# Minibinder variants against a Bacillota acylphosphatase

The binder covered a mixed surface on its target, an acylphosphatase from Bacillota: a glycine-containing loop, the helix that follows it, and neighbouring loops bearing aromatic side chains. The binder itself was a 67-residue chain with three helices. All structures and binding outcomes described here came from prediction, and none was measured.

Target sequence: MVRYYFRFTGRVQGVGFRFFVSMNAEKCRLTGYVRNLPDGSVEAEVQGTASAVEKFLDMTQNDAYHFIRIDHIERSERPLKEGEKKFRVAY

Starting binder sequence: GPEREAEKRRLLERYLPEFVRDLVEDYTKSPEPRRELAAMSGEEARRLFAARLRAFFRFMAKELAER

Here is the predicted structure of the unmutated complex.
């Protein structure tokens, strides 16, 4: 089990990106959250197996519909969060 | 058949409200989308949101084909 923080920069607000991230996370059985940041970027934390996190990231970069443009992804490891059962969109 | 139609309905009921909510939140609360919307005519806004919905339905149709 691993937990990662991601920050996505680009055309990621106003394009349904949080829905897209949440659906990908659920398909990979990850827990965590996604939310908009005031600077126009989107942050997420995801927790699950290392292979599921890499699949999630691959799907998010490669299967996005054409309105979404990801210019940069910052990633860093985070401590595991015990008892987390769902992926949620935070507002 | 009837099972496929029921599955289509479930996926739309599951995801369409979240997609719409995300767009509404973005265009009412996020600085860049808000500025874009404020600069649009009503017709431009209608075309924008229609294009977003069309992309959503195309994407969901692709997801259904993989089942």
């Amino acid at each position: 089990m691993v937990r990662y923080y991601f920050r996505f920069t680009g055309r990621v607000q106003g394009v349904g990106f949080r829905f897209f991230v949440s659906m990908n996370a659920e398909k990979c059985r990850l827990t965590g959250y996604v939310r908009n940041l005031p600077d126009g970027s989107v942050e997420a934390e995801v927790q699950g197996t290392a292979s599921a996190v890499e699949k999630f990231l691959d799907m998010t970069q490669n299967d996005a519909y054409h309105f979404i443009r990801i210019d940069h992804i910052e990633r860093s490891e985070r401590p595991l969060k015990e008892g987390e059962k769902k992926f949620r969109v935070a507002y | 058949g009837p099972e496929r139609e029921a599955e289509k309905r479930r996926l739309l009921e599951r995801y369409l409200p979240e997609f719409v909510r995300d767009l509404v939140e973005d265009y009412t609360k996020s600085p860049e989308p808000r500025r874009e919307l404020a600069a649009m005519s009503g017709e431009e806004a209608r075309r924008l949101f229609a294009a977003r919905l069309r992309a959503f339905f195309r994407f969901m149709a692709k997801e259904l084909a993989e089942r």

## Trial 1: D26N

What D26N did to predicted binding was lower it. Binder D26, in helix 1, had lain against target Q13 and G14, hydrogen-bonded to the G14 backbone and N36, and formed a salt bridge with target R18. The variant could not be placed reliably. Asparagine has a similar shape but no charge, which suggested that the salt bridge mattered.

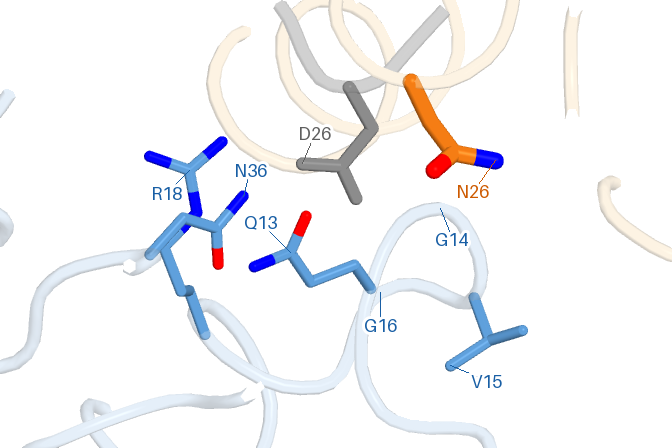
D26N, with the old side chain in gray, the new one in orange, and target Q13, G14, V15, G16, R18 and N36 in blue. Only one of the repeated predictions is pictured each time, with dashes for its possible hydrogen bonds; the text follows the consensus of the predictions, so the two can differ.

## Trial 2: E25V

When the binder took on E25V, its predicted engagement with the target was impaired. Binder E25, in helix 1, had rested against target Y91, and the valine variant had no dependable binding position. Valine branches close to the backbone and suits helices poorly, which may have unsettled this stretch.

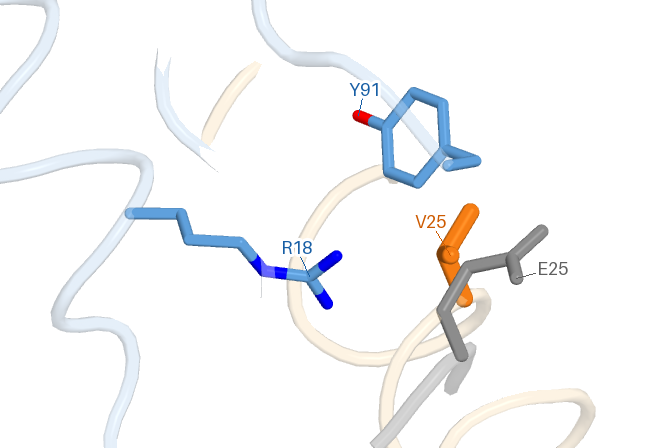
E25V beside target R18 and Y91.

## Trial 3: F19D

With F19D in place, computed binding fell. Binder F19, in helix 1, had contacted target G16 and the target's own F19. The modelled complex became uncertain, plausibly because aspartate removed an aromatic surface and put a charge where shedding water would be costly.

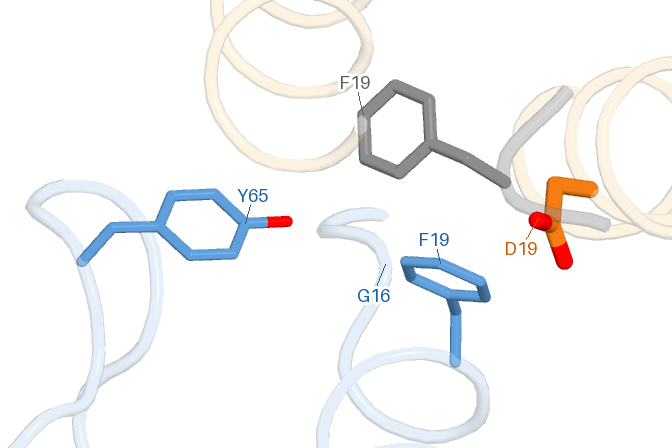
F19D near target G16, F19 and Y65.

## Trial 4: F59L

The effect of F59L was that predicted binding went up sharply. Binder F59, in helix 3, had touched target F19, F20, M23 and Y65, and leucine kept all but F19. Elsewhere, binder A55 met target Y65, binder E63 settled against target K27, and binder E66 gained a salt bridge to that lysine, while binder F19 lost target G16.

The smaller hydrophobic side chain may have let helix 3 seat more closely along its length. F59L was carried forward.

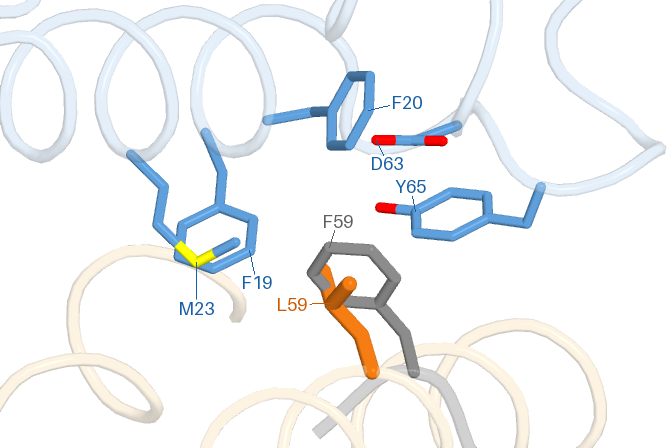
F59L among target F19, F20, M23, D63 and Y65.

## Trial 5: E25S and Y27F

Once the binder took on E25S and Y27F, both in helix 1, its modelled engagement was enhanced. Binder S25 kept the contact with target Y91 and added a hydrogen bond to target R18. Binder F27 stayed against target G14 but lacked the tyrosine's hydrogen bond to that backbone. Binder E18 also reached target F19, while binder D22 lost hydrogen bonds to the backbone of target F17, R18 and F19.

The serine's new bond may have helped, but this trial could not separate the mutations. Both were carried forward.

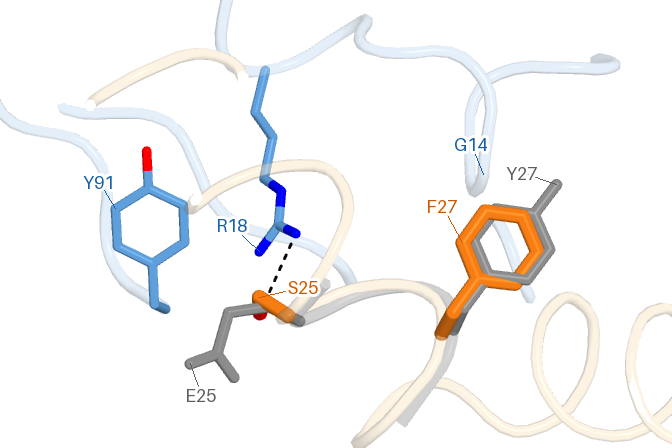
E25S and Y27F with target G14, R18 and Y91.

## Trial 6: F19Q

With F19Q in place, predicted binding fell steeply below that of the best design so far. The ring of binder F19 had met target F19, and without it no convincing complex emerged. Neutral glutamine and charged aspartate had now both fared poorly, pointing to a need for hydrophobic bulk here.

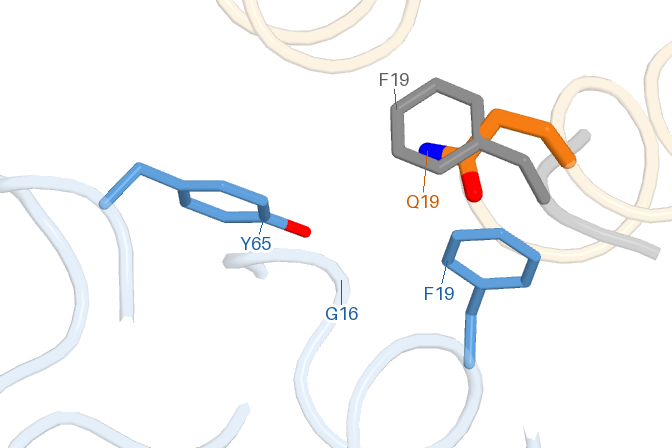
F19Q laid onto the earlier design's pose, with target G16, F19 and Y65.

## Trial 7: L23F

What happened with L23F was that computed binding went far down. Binder L23, in helix 1, had only grazed target G14, V15 and G16, and phenylalanine held no consistent contact. Binder D22 also lost its packing against target G16, as did binder F27 against target G14. The larger ring probably crowded helix 1 away from the loop.

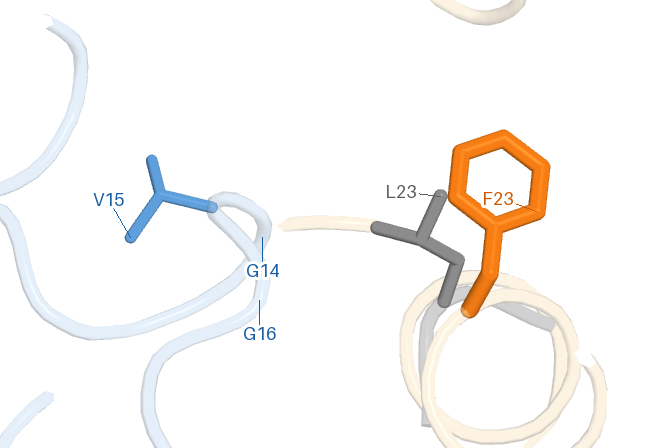
L23F beside target G14, V15 and G16.

## Trial 8: E63I

When the binder acquired E63I, its expected engagement was severely impaired. Binder E63, in helix 3, had lain alongside target K27 and paired with its charge. Isoleucine cannot make that salt bridge, a likely reason why the variant's position on the target was left in doubt.

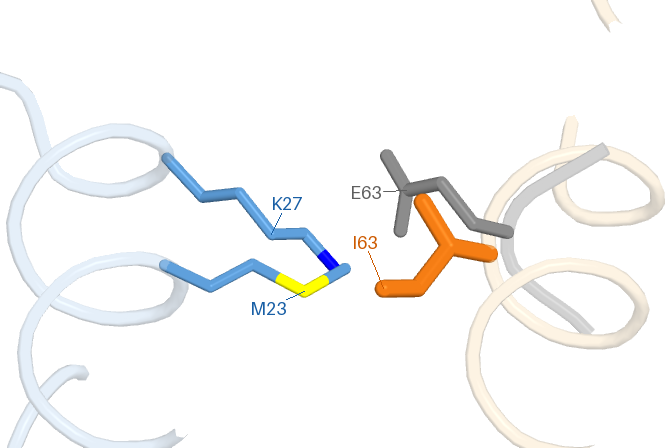
E63I laid onto the earlier design's pose, with target M23 and K27.

## Trial 9: E18F and L59E

With E18F and L59E in place, modelled binding dropped sharply. Binder E18 had touched target F19, and binder L59 had nestled among target F20, M23 and Y65. The variant gave no trustworthy arrangement. A carboxylate in that hydrophobic patch was a plausible cause, although neither mutation was tested alone.

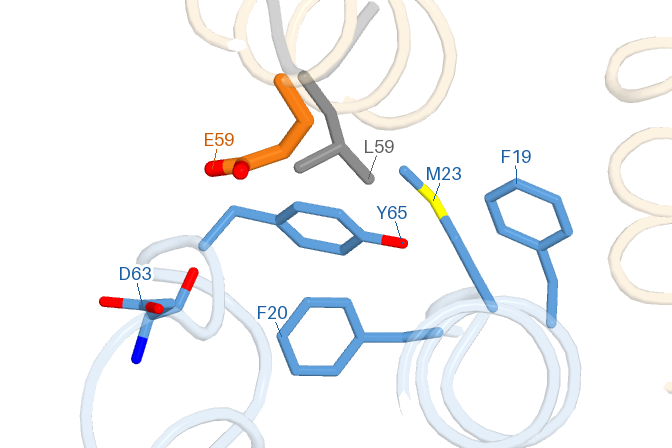
L59E laid onto the earlier design's pose, with target F19, F20, M23, D63 and Y65.

## Trial 10: E18R

What E18R did to predicted binding was raise it. Binder E18, in helix 1, had contacted only target F19. Arginine kept that contact, hydrogen-bonded to target S22 and formed a salt bridge with target E26. Binder L23 gained target V15, while binder Y15 lost a hydrogen bond to target E26 and binder D22 parted from target Y91.

A long, positive side chain appeared to suit the nearby target glutamate better than another acid did. E18R was carried forward.

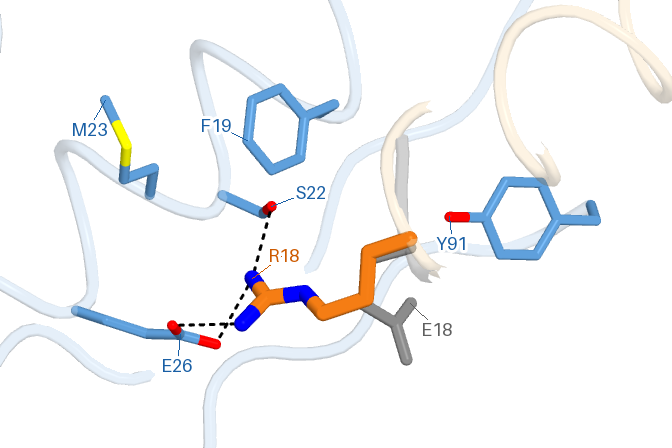
E18R with target F19, S22, M23, E26 and Y91.

## Trial 11: P2E and R18E

When the binder took on P2E and R18E, its computed engagement was weakened. Binder position 2 had no lasting target contact with either side chain. Back as glutamate, binder position 18 still touched target F19 but gave up S22 and E26, and binder L23 lost target V15. This mirrored the previous trial, making the reversal the likelier cause.

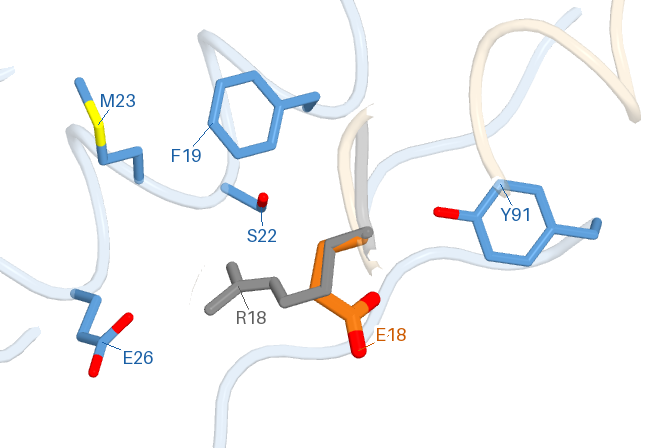
R18E with target F19, S22, M23, E26 and Y91.

## Trial 12: K29L

With K29L in place, predicted binding stayed about level. At the end of binder helix 1, lysine and leucine alike only brushed target Y91, so there was apparently little to gain or lose. The mutation was not kept.

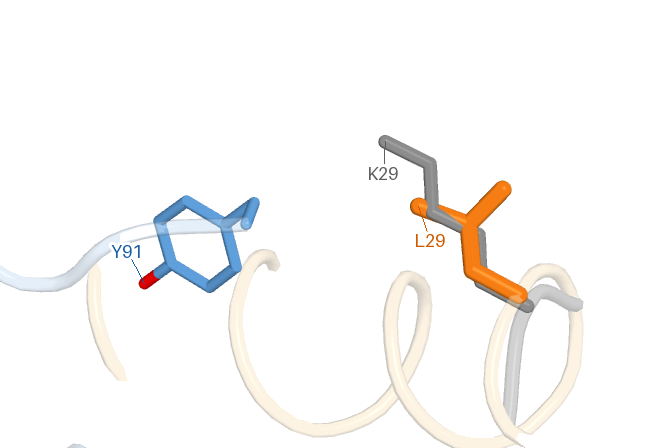
K29L near target Y91.

## Trial 13: E36W and E63D

The result of E36W and E63D was that modelled binding went down. Binder E36, in helix 2, had no persistent target partner, whereas tryptophan reached target R11 and G14. Aspartate at binder position 63 kept the salt bridge to target K27 but no longer lay against it, and binder E66 lost its own bridge to that lysine. The shorter acid may have cost more than tryptophan added, though their effects were not separated.

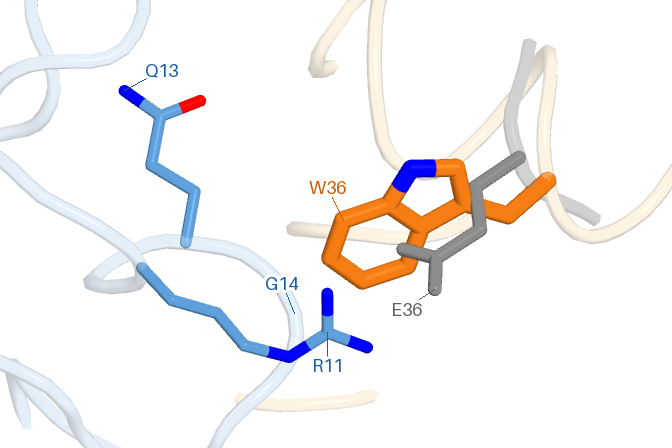
E36W beside target R11, Q13 and G14.

## Trial 14: E36Q and L59G

Once the binder carried E36Q and L59G, its predicted engagement was impaired. Binder position 36 still held no regular contact. Binder G59 only skimmed target Y65, where leucine had engaged F20, M23 and Y65. Binder K62 lost its salt bridge to target D63, and target K27 lost its packing with binder E63 and bridge with binder E66, although binder F19 regained target G16. Glycine probably left a gap and loosened helix 3, but E36Q could have contributed.

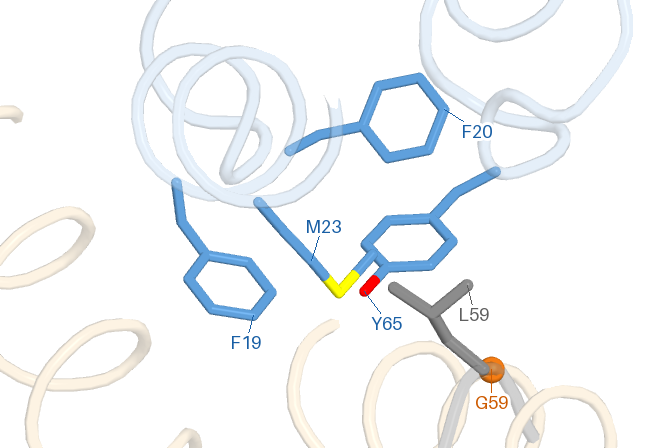
L59G among target F19, F20, M23 and Y65.

## Trial 15: Y15V and R18W

With Y15V and R18W in place, computed binding fell a long way. In helix 1, binder Y15 had covered target F19 and M23, while binder R18 had engaged target F19, S22 and E26. No reliable placement was found. Valine offers less surface and tryptophan lacks the positive charge, so either or both could have been responsible.

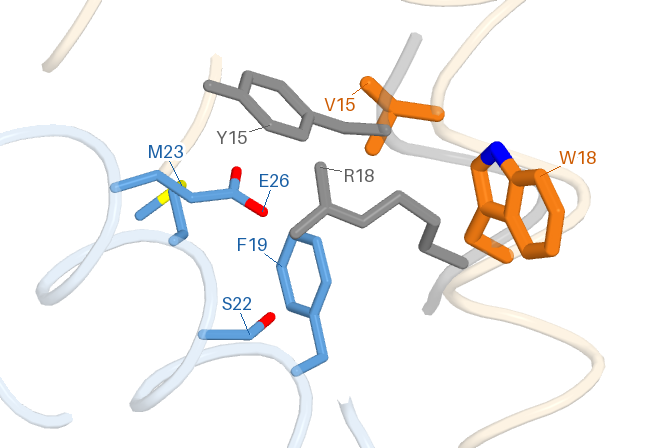
Y15V and R18W laid onto the earlier design's pose, with target F19, S22, M23 and E26.

## Trial 16: K62R

What happened with K62R was that predicted binding more or less stayed put. Binder K62, in helix 3, had formed a salt bridge with target D63. Arginine instead leaned on that residue and hydrogen-bonded to its backbone, seemingly an even exchange. The best design so far retained lysine.

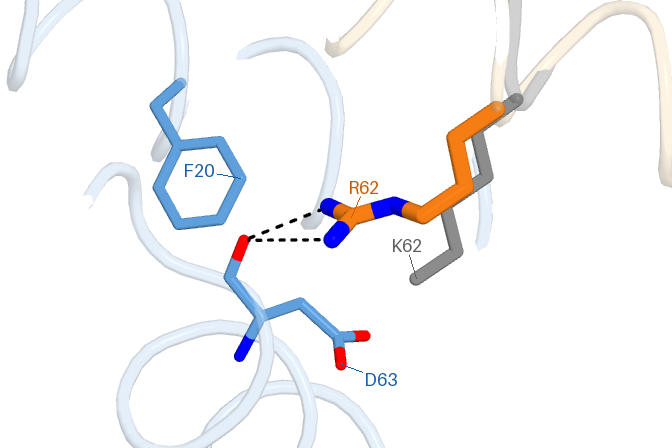
K62R with target F20 and D63.

## Trial 17: F27Y

When the binder took on F27Y, its expected engagement was essentially preserved. Tyrosine stayed against target G14 and restored the hydrogen bond to its backbone, and binder F19 recovered target G16. The hydroxyl thus seemed to matter little, hinting that E25S had supplied the gain in trial 5, though the binder had since changed. Binder F27 was retained.

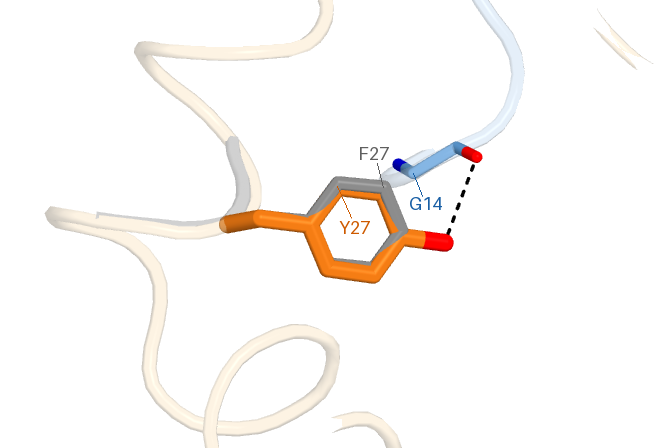
F27Y beside target G14.

## Trial 18: D26Q and K29W

With D26Q and K29W in place, modelled binding fell sharply. Binder Q26 kept both the contact and the backbone hydrogen bond with target G14, but lost target Q13, the bond to target N36 and the salt bridge to target R18. Binder W29, like lysine, scarcely reached target Y91. Taken with D26N, this pointed to the missing aspartate, without excluding a cost from tryptophan.

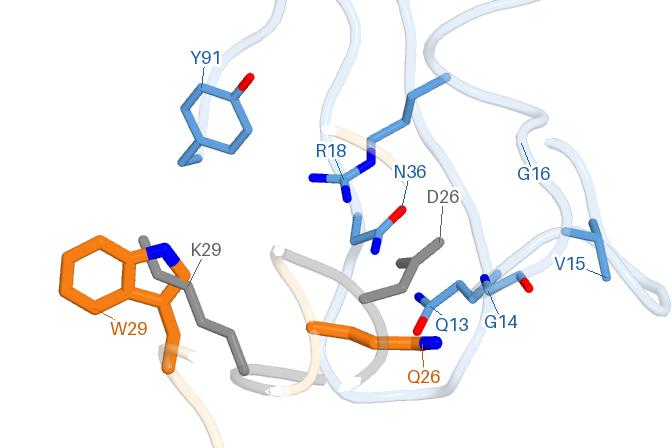
D26Q and K29W with target Q13, G14, R18, N36 and Y91.

## Trial 19: R18K

What R18K did to predicted binding was reduce it. Lysine at binder position 18 kept the contact with target F19 and the salt bridge with target E26, but lost the hydrogen bond to target S22. Binder D22 gained a bond to the backbone of target R18. Charge alone seemed insufficient, perhaps because arginine's broad guanidinium group can serve neighbouring partners at once.

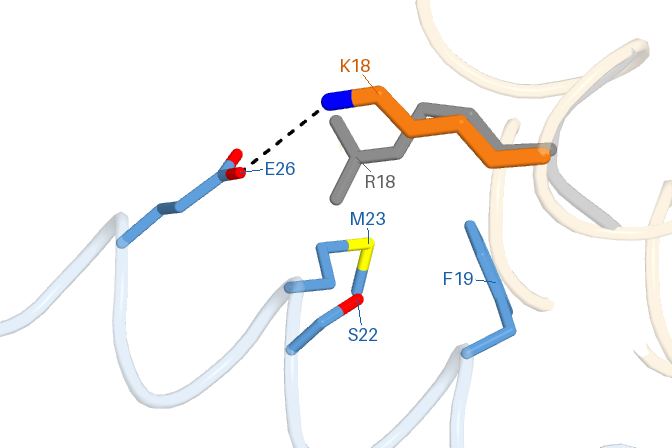
R18K with target F19, S22, M23 and E26.

## The best design overall

The design from trial 10 was the best overall. It carried E18R, E25S, Y27F and F59L, and its predicted binding was far better than that of the starting binder.

Final binder sequence: GPEREAEKRRLLERYLPRFVRDLVSDFTKSPEPRRELAAMSGEEARRLFAARLRAFFRLMAKELAER

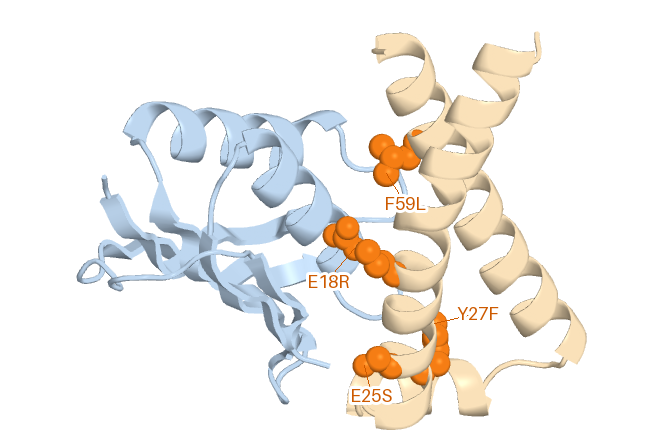
The final complex, with the target in pale blue, the binder in pale orange, and side chains that differ from the start as orange spheres.

## What this target wants from a binder

On binder helix 1, the predictions favored aspartate at position 26, facing target G14, R18 and N36, and arginine at position 18, spanning target S22 and E26. They favored phenylalanine at binder position 19 against target F19 and, less certainly, tyrosine at 15 and serine at 25. Binder position 27 accepted either phenylalanine or tyrosine, and 29 either lysine or leucine.

On binder helix 3, they favored leucine at position 59 for the hydrophobic patch of target F20, M23 and Y65, and glutamate at binder position 63 for target K27. Lysine and arginine served about equally at binder position 62.

The predictions argued against polar residues at binder position 19, phenylalanine at 23 or 59, valine at 25, and removing the negative charge at 26 or 63. Glycine or glutamate at 59 and aspartate at 63 also looked unfavorable, though each was seen only alongside another mutation.